Q: What chemical problem does this site pose for a binder?

A: The target, a host attachment protein from Roseobacteraceae (possibly one domain of it), offers a mostly helical surface where hydrophobic side chains lie among charged and polar ones. A binder has to cover the greasy parts without stranding polar groups away from water. All structures and binding effects here are computed predictions, not laboratory measurements.

Q: The target sequence is: MKPVVTWIVLANAREARVVAHHGPGKGLVELPEQRWRAEKAPQPRDRAGVGHSIAGPGIAAVEQSDAQLHIDTRFAQDIVRRLGRSLDAKHFERLVLVAGPHMLGLLRAHLTDRLRDVITGEIVKDLSTQPMDVLEARLGDVIAV

The starting minibinder, 67 residues long, is: GYSEEDYERLIKKLKKKFLEKGFINENAEPEDILYIAFYLLELAPDYPDFSEEDKKLIKKLVKKLEQ

Computed backbone of the complex, before any changes:
Amino acid sequence: MKPVVTWIVLANAREARVVAHHGPGKGLVELPEQRWRAEKAPQPRDRAGVGHSIAGPGIAAVEQSDAQLHIDTRFAQDIVRRLGRSLDAKHFERLVLVAGPHMLGLLRAHLTDRLRDVITGEIVKDLSTQPMDVLEARLGDVIAV
Amino acid sequence: GYSEEDYERLIKKLKKKFLEKGFINENAEPEDILYIAFYLLELAPDYPDFSEEDKKLIKKLVKKLEQ
């Protein structure tokens, strides 16, 4: 019987990486080619209004929040697209999502039905920058490491 | 508290807005929508079309999702 491969996606709004699990007691293996980064957020042209914005500070904050959320949305879509291709290529059979509330919401809002069908766990916390030993301890709640 | 009708109205309102803005697709679930709404309020507390009642309910519901 061949092992069931689970991919654990660790994401926040800036970056994502994948750790693979190949069966109970096998530990976790980071996949270095599955590391993704979001595009940079647009920089405000004039924060203090040296060029004096007609829109004013309150409208500028709303425009910046929309722009940031569009960037985050595109990153979530990119992650979902990459996961879909890897699922189609049979690189994994099960998926675990690990992300803080905002990024998890964006990822889930763009999942295909095929990806939803293989999700076996979720952790609502940004663990994307944590070392492997912390990840193994924390993921034991959702997967037999 | 809040009623189930209040919850349903909030989710429909947010879903419509986020579809129009391109932040979600048609398959987004209520908890996804709430997480996105909460983040948007953190970035811009004065974001238009959120009543004070909407903001309070969004925060309460997200807190319950996180435990």
């Amino acid at each position: 019987m061949k092992p069931v491969v689970t991919w654990i996606v660790l994401a926040n709004a800036r970056e994502a990486r994948v750790v693979a699990h190949h069966g109970p007691g096998k530990g976790l293996v980071e996949l270095p080619e599955q590391r993704w980064r979001a595009e940079k957020a647009p920089q405000p042209r004039d924060r203090a209004g040296v060029g004096h914005s007609i829109a004013g500070p309150g409208i500028a904050a709303v425009e910046q929040s929309d722009a940031q959320l569009h960037i985050d949305t595109r990153f979530a879509q990119d992650i979902v697209r990459r996961l879909g291709r890897s699922l189609d290529a049979k690189h994994f059979e099960r998926l675990v999502l690990v992300a803080g509330p905002h990024m998890l919401g964006l990822l889930r809002a763009h999942l295909t039905d095929r990806l939803r069908d293989v999700i076996t766990g979720e952790i609502v916390k940004d663990l994307s920058t944590q070392p492997m030993d912390v990840l193994e301890a924390r993921l034991g709640d959702v997967i037999a490491v | 508290g809040y009623s189930e009708e209040d919850y349903e109205r909030l989710i429909k309102k947010l879903k419509k807005k986020f579809l129009e803005k391109g932040f979600i697709n048609e398959n987004a679930e209520p908890e996804d929508i709430l997480y996105i709404a909460f983040y948007l309020l953190e970035l811009a507390p004065d974001y238009p079309d959120f009543s004070e009642e909407d903001k309070k309910l969004i925060k309460k519901l997200v807190k319950k999702l996180e435990q």

What's the binding outcome of the binder substitutions L43I and A44N?

A: A large predicted improvement, so this candidate becomes the running best. In binder helix 2, Leu43 lies against target Ser65 and Gln68, while Ile43 keeps just Ser65. Loop residue 44 only grazes target Ala61, Val62 and Ser65, before and after. Binder Tyr39 even loses a hydrogen bond to target Asp72. The contacts don't explain the gain, and neither substitution can be credited alone.

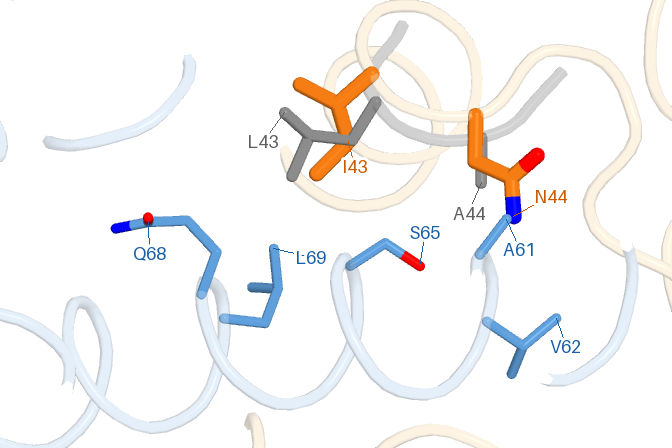
L43I and A44N, with old side chains gray, new ones orange, and target Ala61, Val62, Ser65, Gln68 and Leu69 blue. Each close-up shows one of several predicted models, with close polar atoms joined by dashes; the text counts only contacts that most of the models share.

Q: Is I43K something I'd regret ordering, binding-wise?

A: Probably; predicted binding gets much worse, so Ile43 stays. Isoleucine rests against target Ser65, which lysine hardly reaches, and binder Lys21 stops packing against target Asp66. A flexible, charged chain seems a poor replacement for a compact hydrophobic one here.

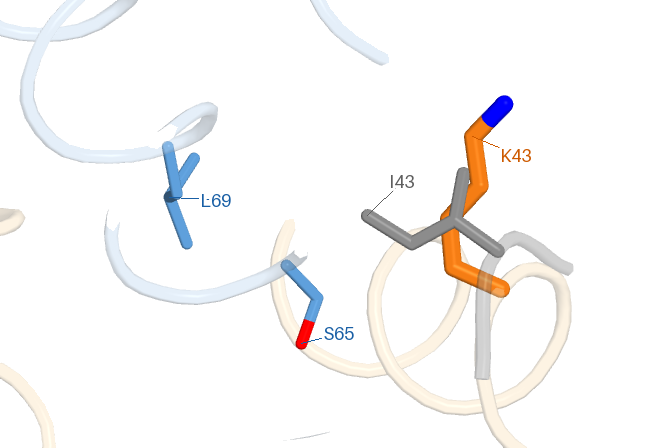
I43K beside target Ser65 and Leu69.

Q: What's the binding verdict on Y35F with Y47I?

A: Unfavorable: much weaker predicted binding, and both are dropped. In helix 2, Phe35 covers target Pro101 and Gly105 as tyrosine does. In the loop, Ile47 gives up Tyr47's packing against target Val62 and Asp66 and its hydrogen bond to Asp66. That looks the likelier cause, though the substitutions come together.

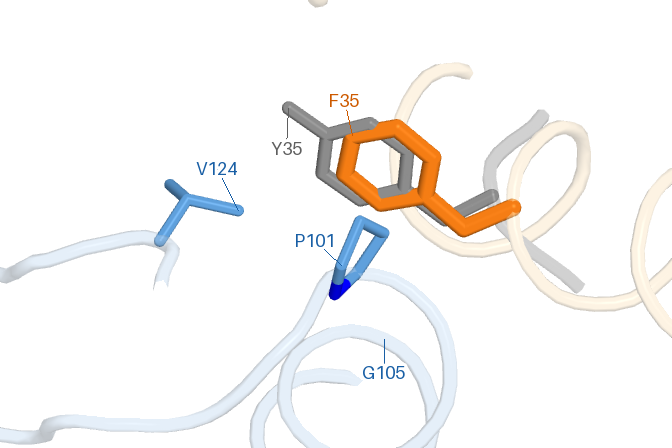
Y35F with target Pro101, Gly105 and Val124.

Q: Estimate whether E29H with P48V improves, impairs, or maintains binding.

A: It likely impairs it severely, by prediction, and the running best stands. In the binder's loops, Glu29 forms salt bridges with target Arg108 and Arg116, and Pro48 sits against target Val62. The candidate cannot be placed reliably, so its contacts are unknown. Losing the negative charge, proline's rigidity, or both could be responsible.

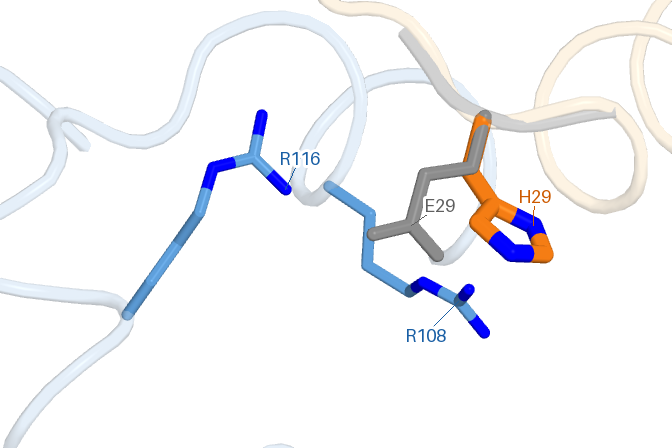
E29H with target Arg108 and Arg116.

Q: What's the binding outcome of D49L with E66M?

A: A predicted improvement, and both carry forward. In binder helix 3, Glu66 only brushes target Pro101, whereas Met66 settles against it, plausibly because a nonpolar chain suits the proline ring. Loop position 49 has no lasting target contact either way, but an indirect contribution remains possible.

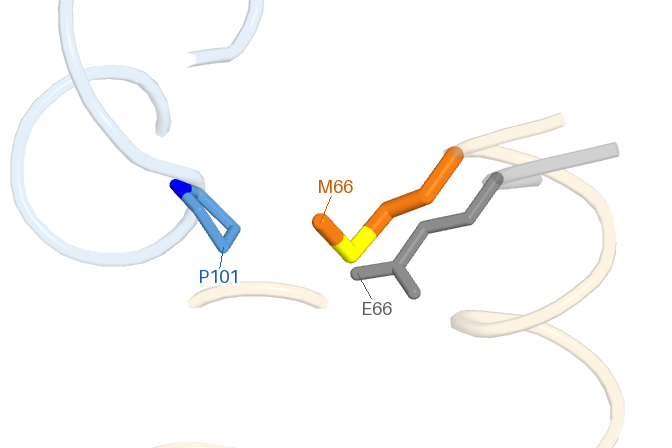
E66M beside target Pro101.

Q: Would I regret ordering L40H?

A: Probably; modelled binding is far weaker, so Leu40 stays in helix 2. Leucine lightly touches target Ser65 and Leu69. Histidine presses against Leu69, while binder Asn44 loses a hydrogen bond it makes to target Ser65 in the running best. Burying a polar ring beside leucine may cost more than the contact returns.

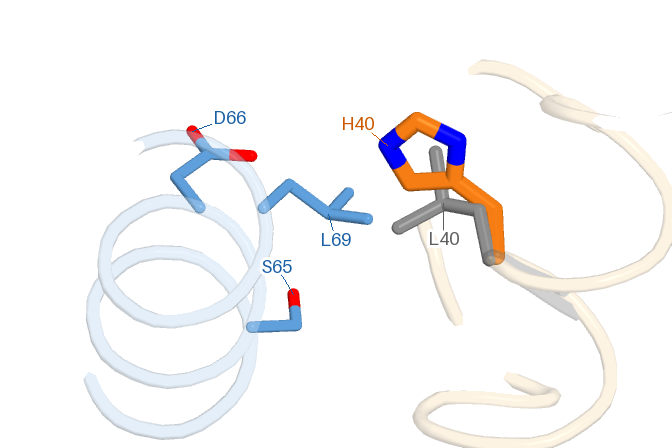
L40H with target Ser65, Asp66 and Leu69.

Q: What's the verdict on F38E?

A: Favorable: stronger predicted binding, and it joins the running best. Phe38, in helix 2, has no stable target partner, but Glu38 hydrogen-bonds to target His102. Neighboring binder Tyr39 also gains packing and a hydrogen bond with target Asp72. The benefit belongs to this lone substitution, probably through those polar contacts.

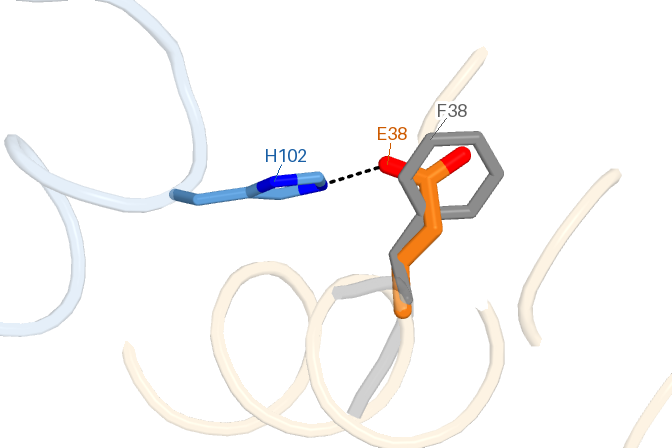
F38E beside target His102.

Q: Would you expect L40F to improve, impair, or maintain binding?

A: It is predicted to impair it greatly, so Leu40 remains. Phenylalanine keeps leucine's contact with target Leu69 and adds Ser65, but binder Asp32 comes away from target Ala109. Since histidine also fares badly, the position may have trouble accommodating a flat ring, whatever its polarity.

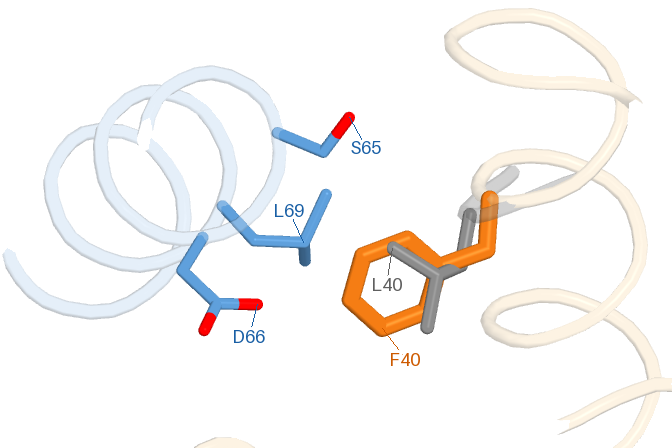
L40F with target Ser65, Asp66 and Leu69.

Q: How does binding come out with E31W and N44D?

A: A predicted reduction, and neither is kept. Glu31 in helix 2 skims target Arg108, while Trp31 finds no consistent partner. Asp44 turns asparagine's light touch into packing and a hydrogen bond with target Ser65, and binder Met66 gains target Val124. Those gains don't explain the decline. Replacing an acid near arginine with an unpartnered tryptophan might, but neither substitution is isolated.

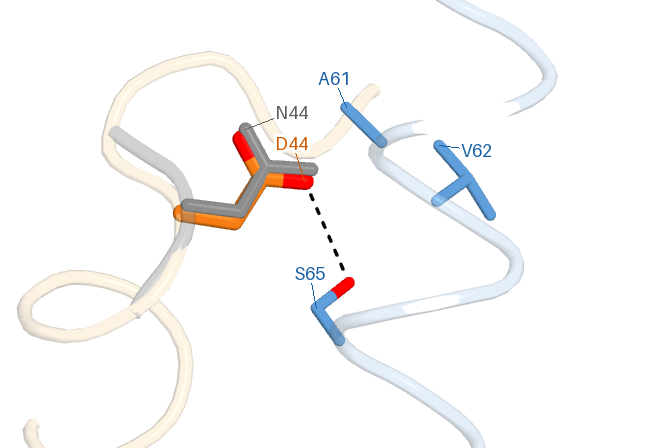
N44D with target Ala61, Val62 and Ser65.

Q: Is I24V with Y39H an order I'd regret?

A: Not really; predicted binding is about the same, though the running best stays as it is. Loop residue Val24 meets target Ala109 as isoleucine does. In helix 2, His39 keeps target His102 but loses tyrosine's contacts with Leu69 and Asp72, and binder Glu38 loses its hydrogen bond to His102. The contacts don't explain why this costs so little.

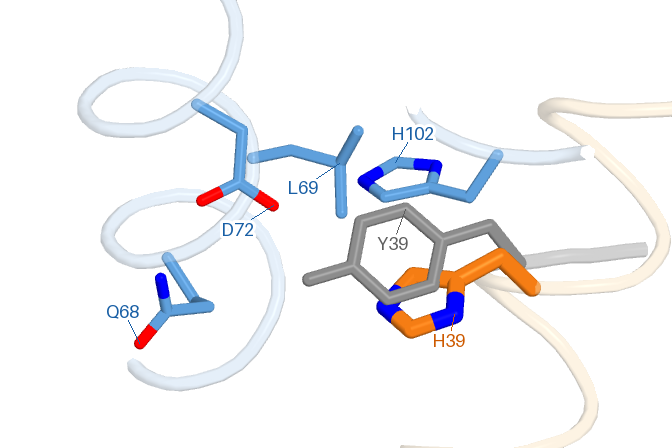
Y39H with target Gln68, Leu69, Asp72 and His102.

Q: What's the binding verdict on G22I with Y47F?

A: Unfavorable: computed binding is much weaker, and both are discarded. Loop residue Ile22 only grazes target Thr73, Gln77 and His110, much as glycine grazes Thr73 and His110. Phe47 lacks the hydroxyl that bonds to target Asp66, and it leaves Val62 and Asp66 for Ser65. That suggests the hydroxyl matters, although replacing glycine could also strain the loop.

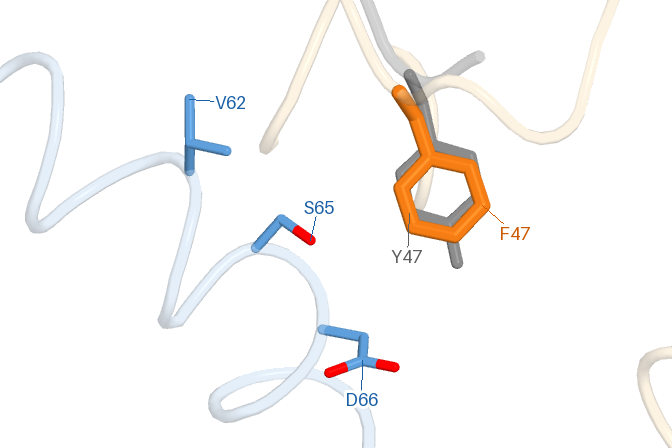
Y47F with target Val62, Ser65 and Asp66.

Q: Estimate what K21E does to binding.

A: It is expected to impair it, so Lys21 stays in helix 1. Lysine lies against target Asp66 and forms a salt bridge with it. Glutamate puts a like charge there instead, and the repulsion probably outweighs its new hydrogen bond to target His70. Binder Phe23 also loses contact with Asp66, and binder Glu29 its salt bridge to target Arg108.

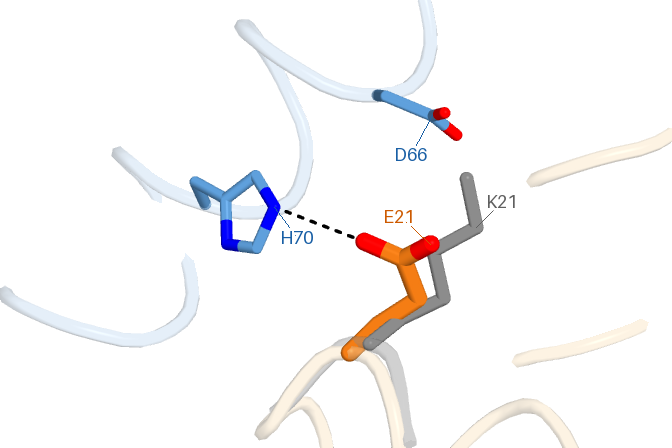
K21E with target Asp66 and His70.

Q: What's the binding outcome of N44W?

A: A large predicted reduction, so Asn44 is retained. Asparagine sits just within reach of target Ala61, Val62 and Ser65. With tryptophan, no dependable bound arrangement emerges. Its bulk may not fit there, but there are no contacts to confirm that.

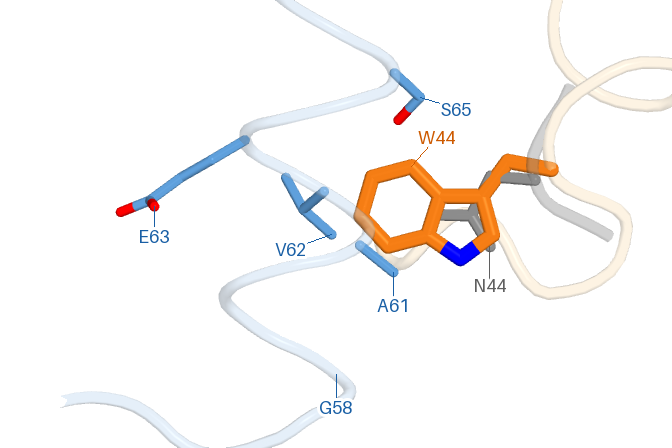
N44W laid onto the earlier design's pose, near target Ala61, Val62 and Ser65.

Q: Would I regret ordering Y35K with E38F?

A: Probably; predicted binding gets much worse, and neither carries forward. Lys35 still lies across target Pro101 and Gly105. Phe38 gives up the hydrogen bond to target His102, and binder Tyr39 loses its hold on target Asp72. Undoing the helpful F38E probably contributes, though losing the aromatic ring at 35 may hurt too.

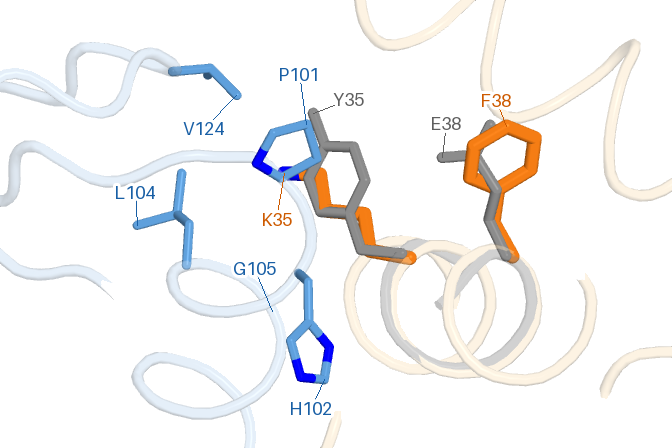
Y35K and E38F with target Pro101, His102, Leu104, Gly105 and Val124.

Q: And the verdict on F23L?

A: Unfavorable: far weaker modelled binding, so Phe23 stays. From its loop, the ring spans target Asp66, Leu69 and His70, while leucine reaches only Leu69. Binder Lys21, Glu38 and Tyr39 also lose contacts. Hydrophobicity alone seems insufficient, and the broad ring may help seat the rest of the interface.

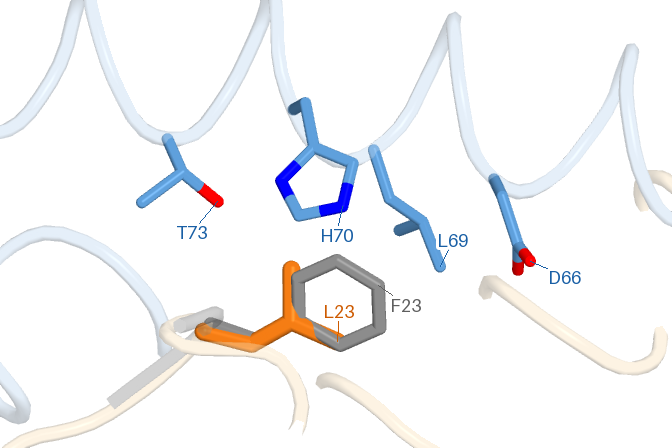
F23L with target Asp66, Leu69, His70 and Thr73.

Q: Estimate whether F23L together with E38M improves, impairs, or maintains binding.

A: The prediction is a severe impairment, leaving the running best unchanged. Leu23 again holds only target Leu69. Met38 has no lasting contact in place of glutamate's bond to target His102, and binder Tyr39 loses its bond to target Asp72. F23L is already very costly alone, so methionine's share is unclear.

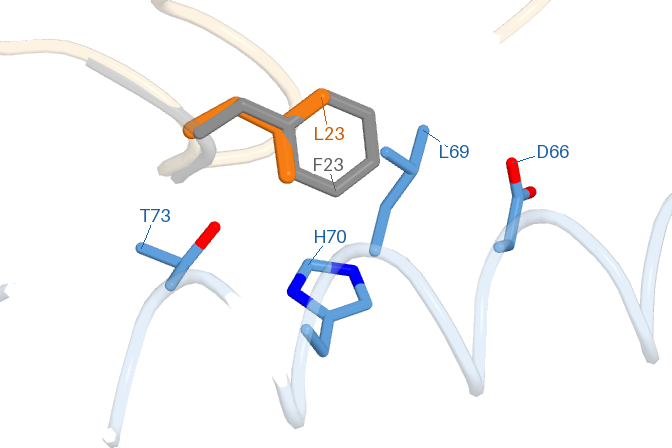
F23L beside target Asp66, Leu69, His70 and Thr73.

Q: Which design is best overall?

A: The one carrying F38E, L43I, A44N, D49L and E66M. It is predicted to bind far better than the start, with a confidently modelled interface. Its sequence is: GYSEEDYERLIKKLKKKFLEKGFINENAEPEDILYIAEYLLEINPDYPLFSEEDKKLIKKLVKKLMQ

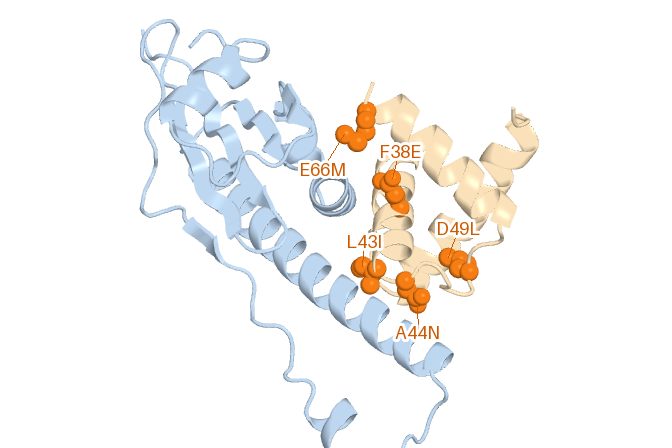
The whole final complex, with the target pale blue, the binder pale orange, and side chains that differ from the start as orange spheres.

Q: What does this target want from a binder?

A: The predictions favor well-fitted hydrophobic side chains along the target helix bearing Ser65 and Leu69: a broad ring at binder Phe23, and aliphatic chains at Leu40 and Ile43. Target Asp66 is best met by a positive Lys21 and probably by Tyr47 with its hydroxyl, while binder Pro48 covers target Val62.

Across the site, they favor an acid at binder 38 facing target His102. Binder Glu42 also bonds to that histidine, Glu29 pairs with target Arg108 and Arg116, Asp32 with Arg108, and Tyr35 and Met66 cover target Pro101, though their individual worth is not isolated. Binder positions 24 and 39 appear more forgiving.

The predictions argue against an acid at binder 21, leucine at 23, rings at 40, lysine at 43 and tryptophan at 44. Fit seems to matter more than added contact, since several candidates make new contacts and are still predicted to bind more weakly.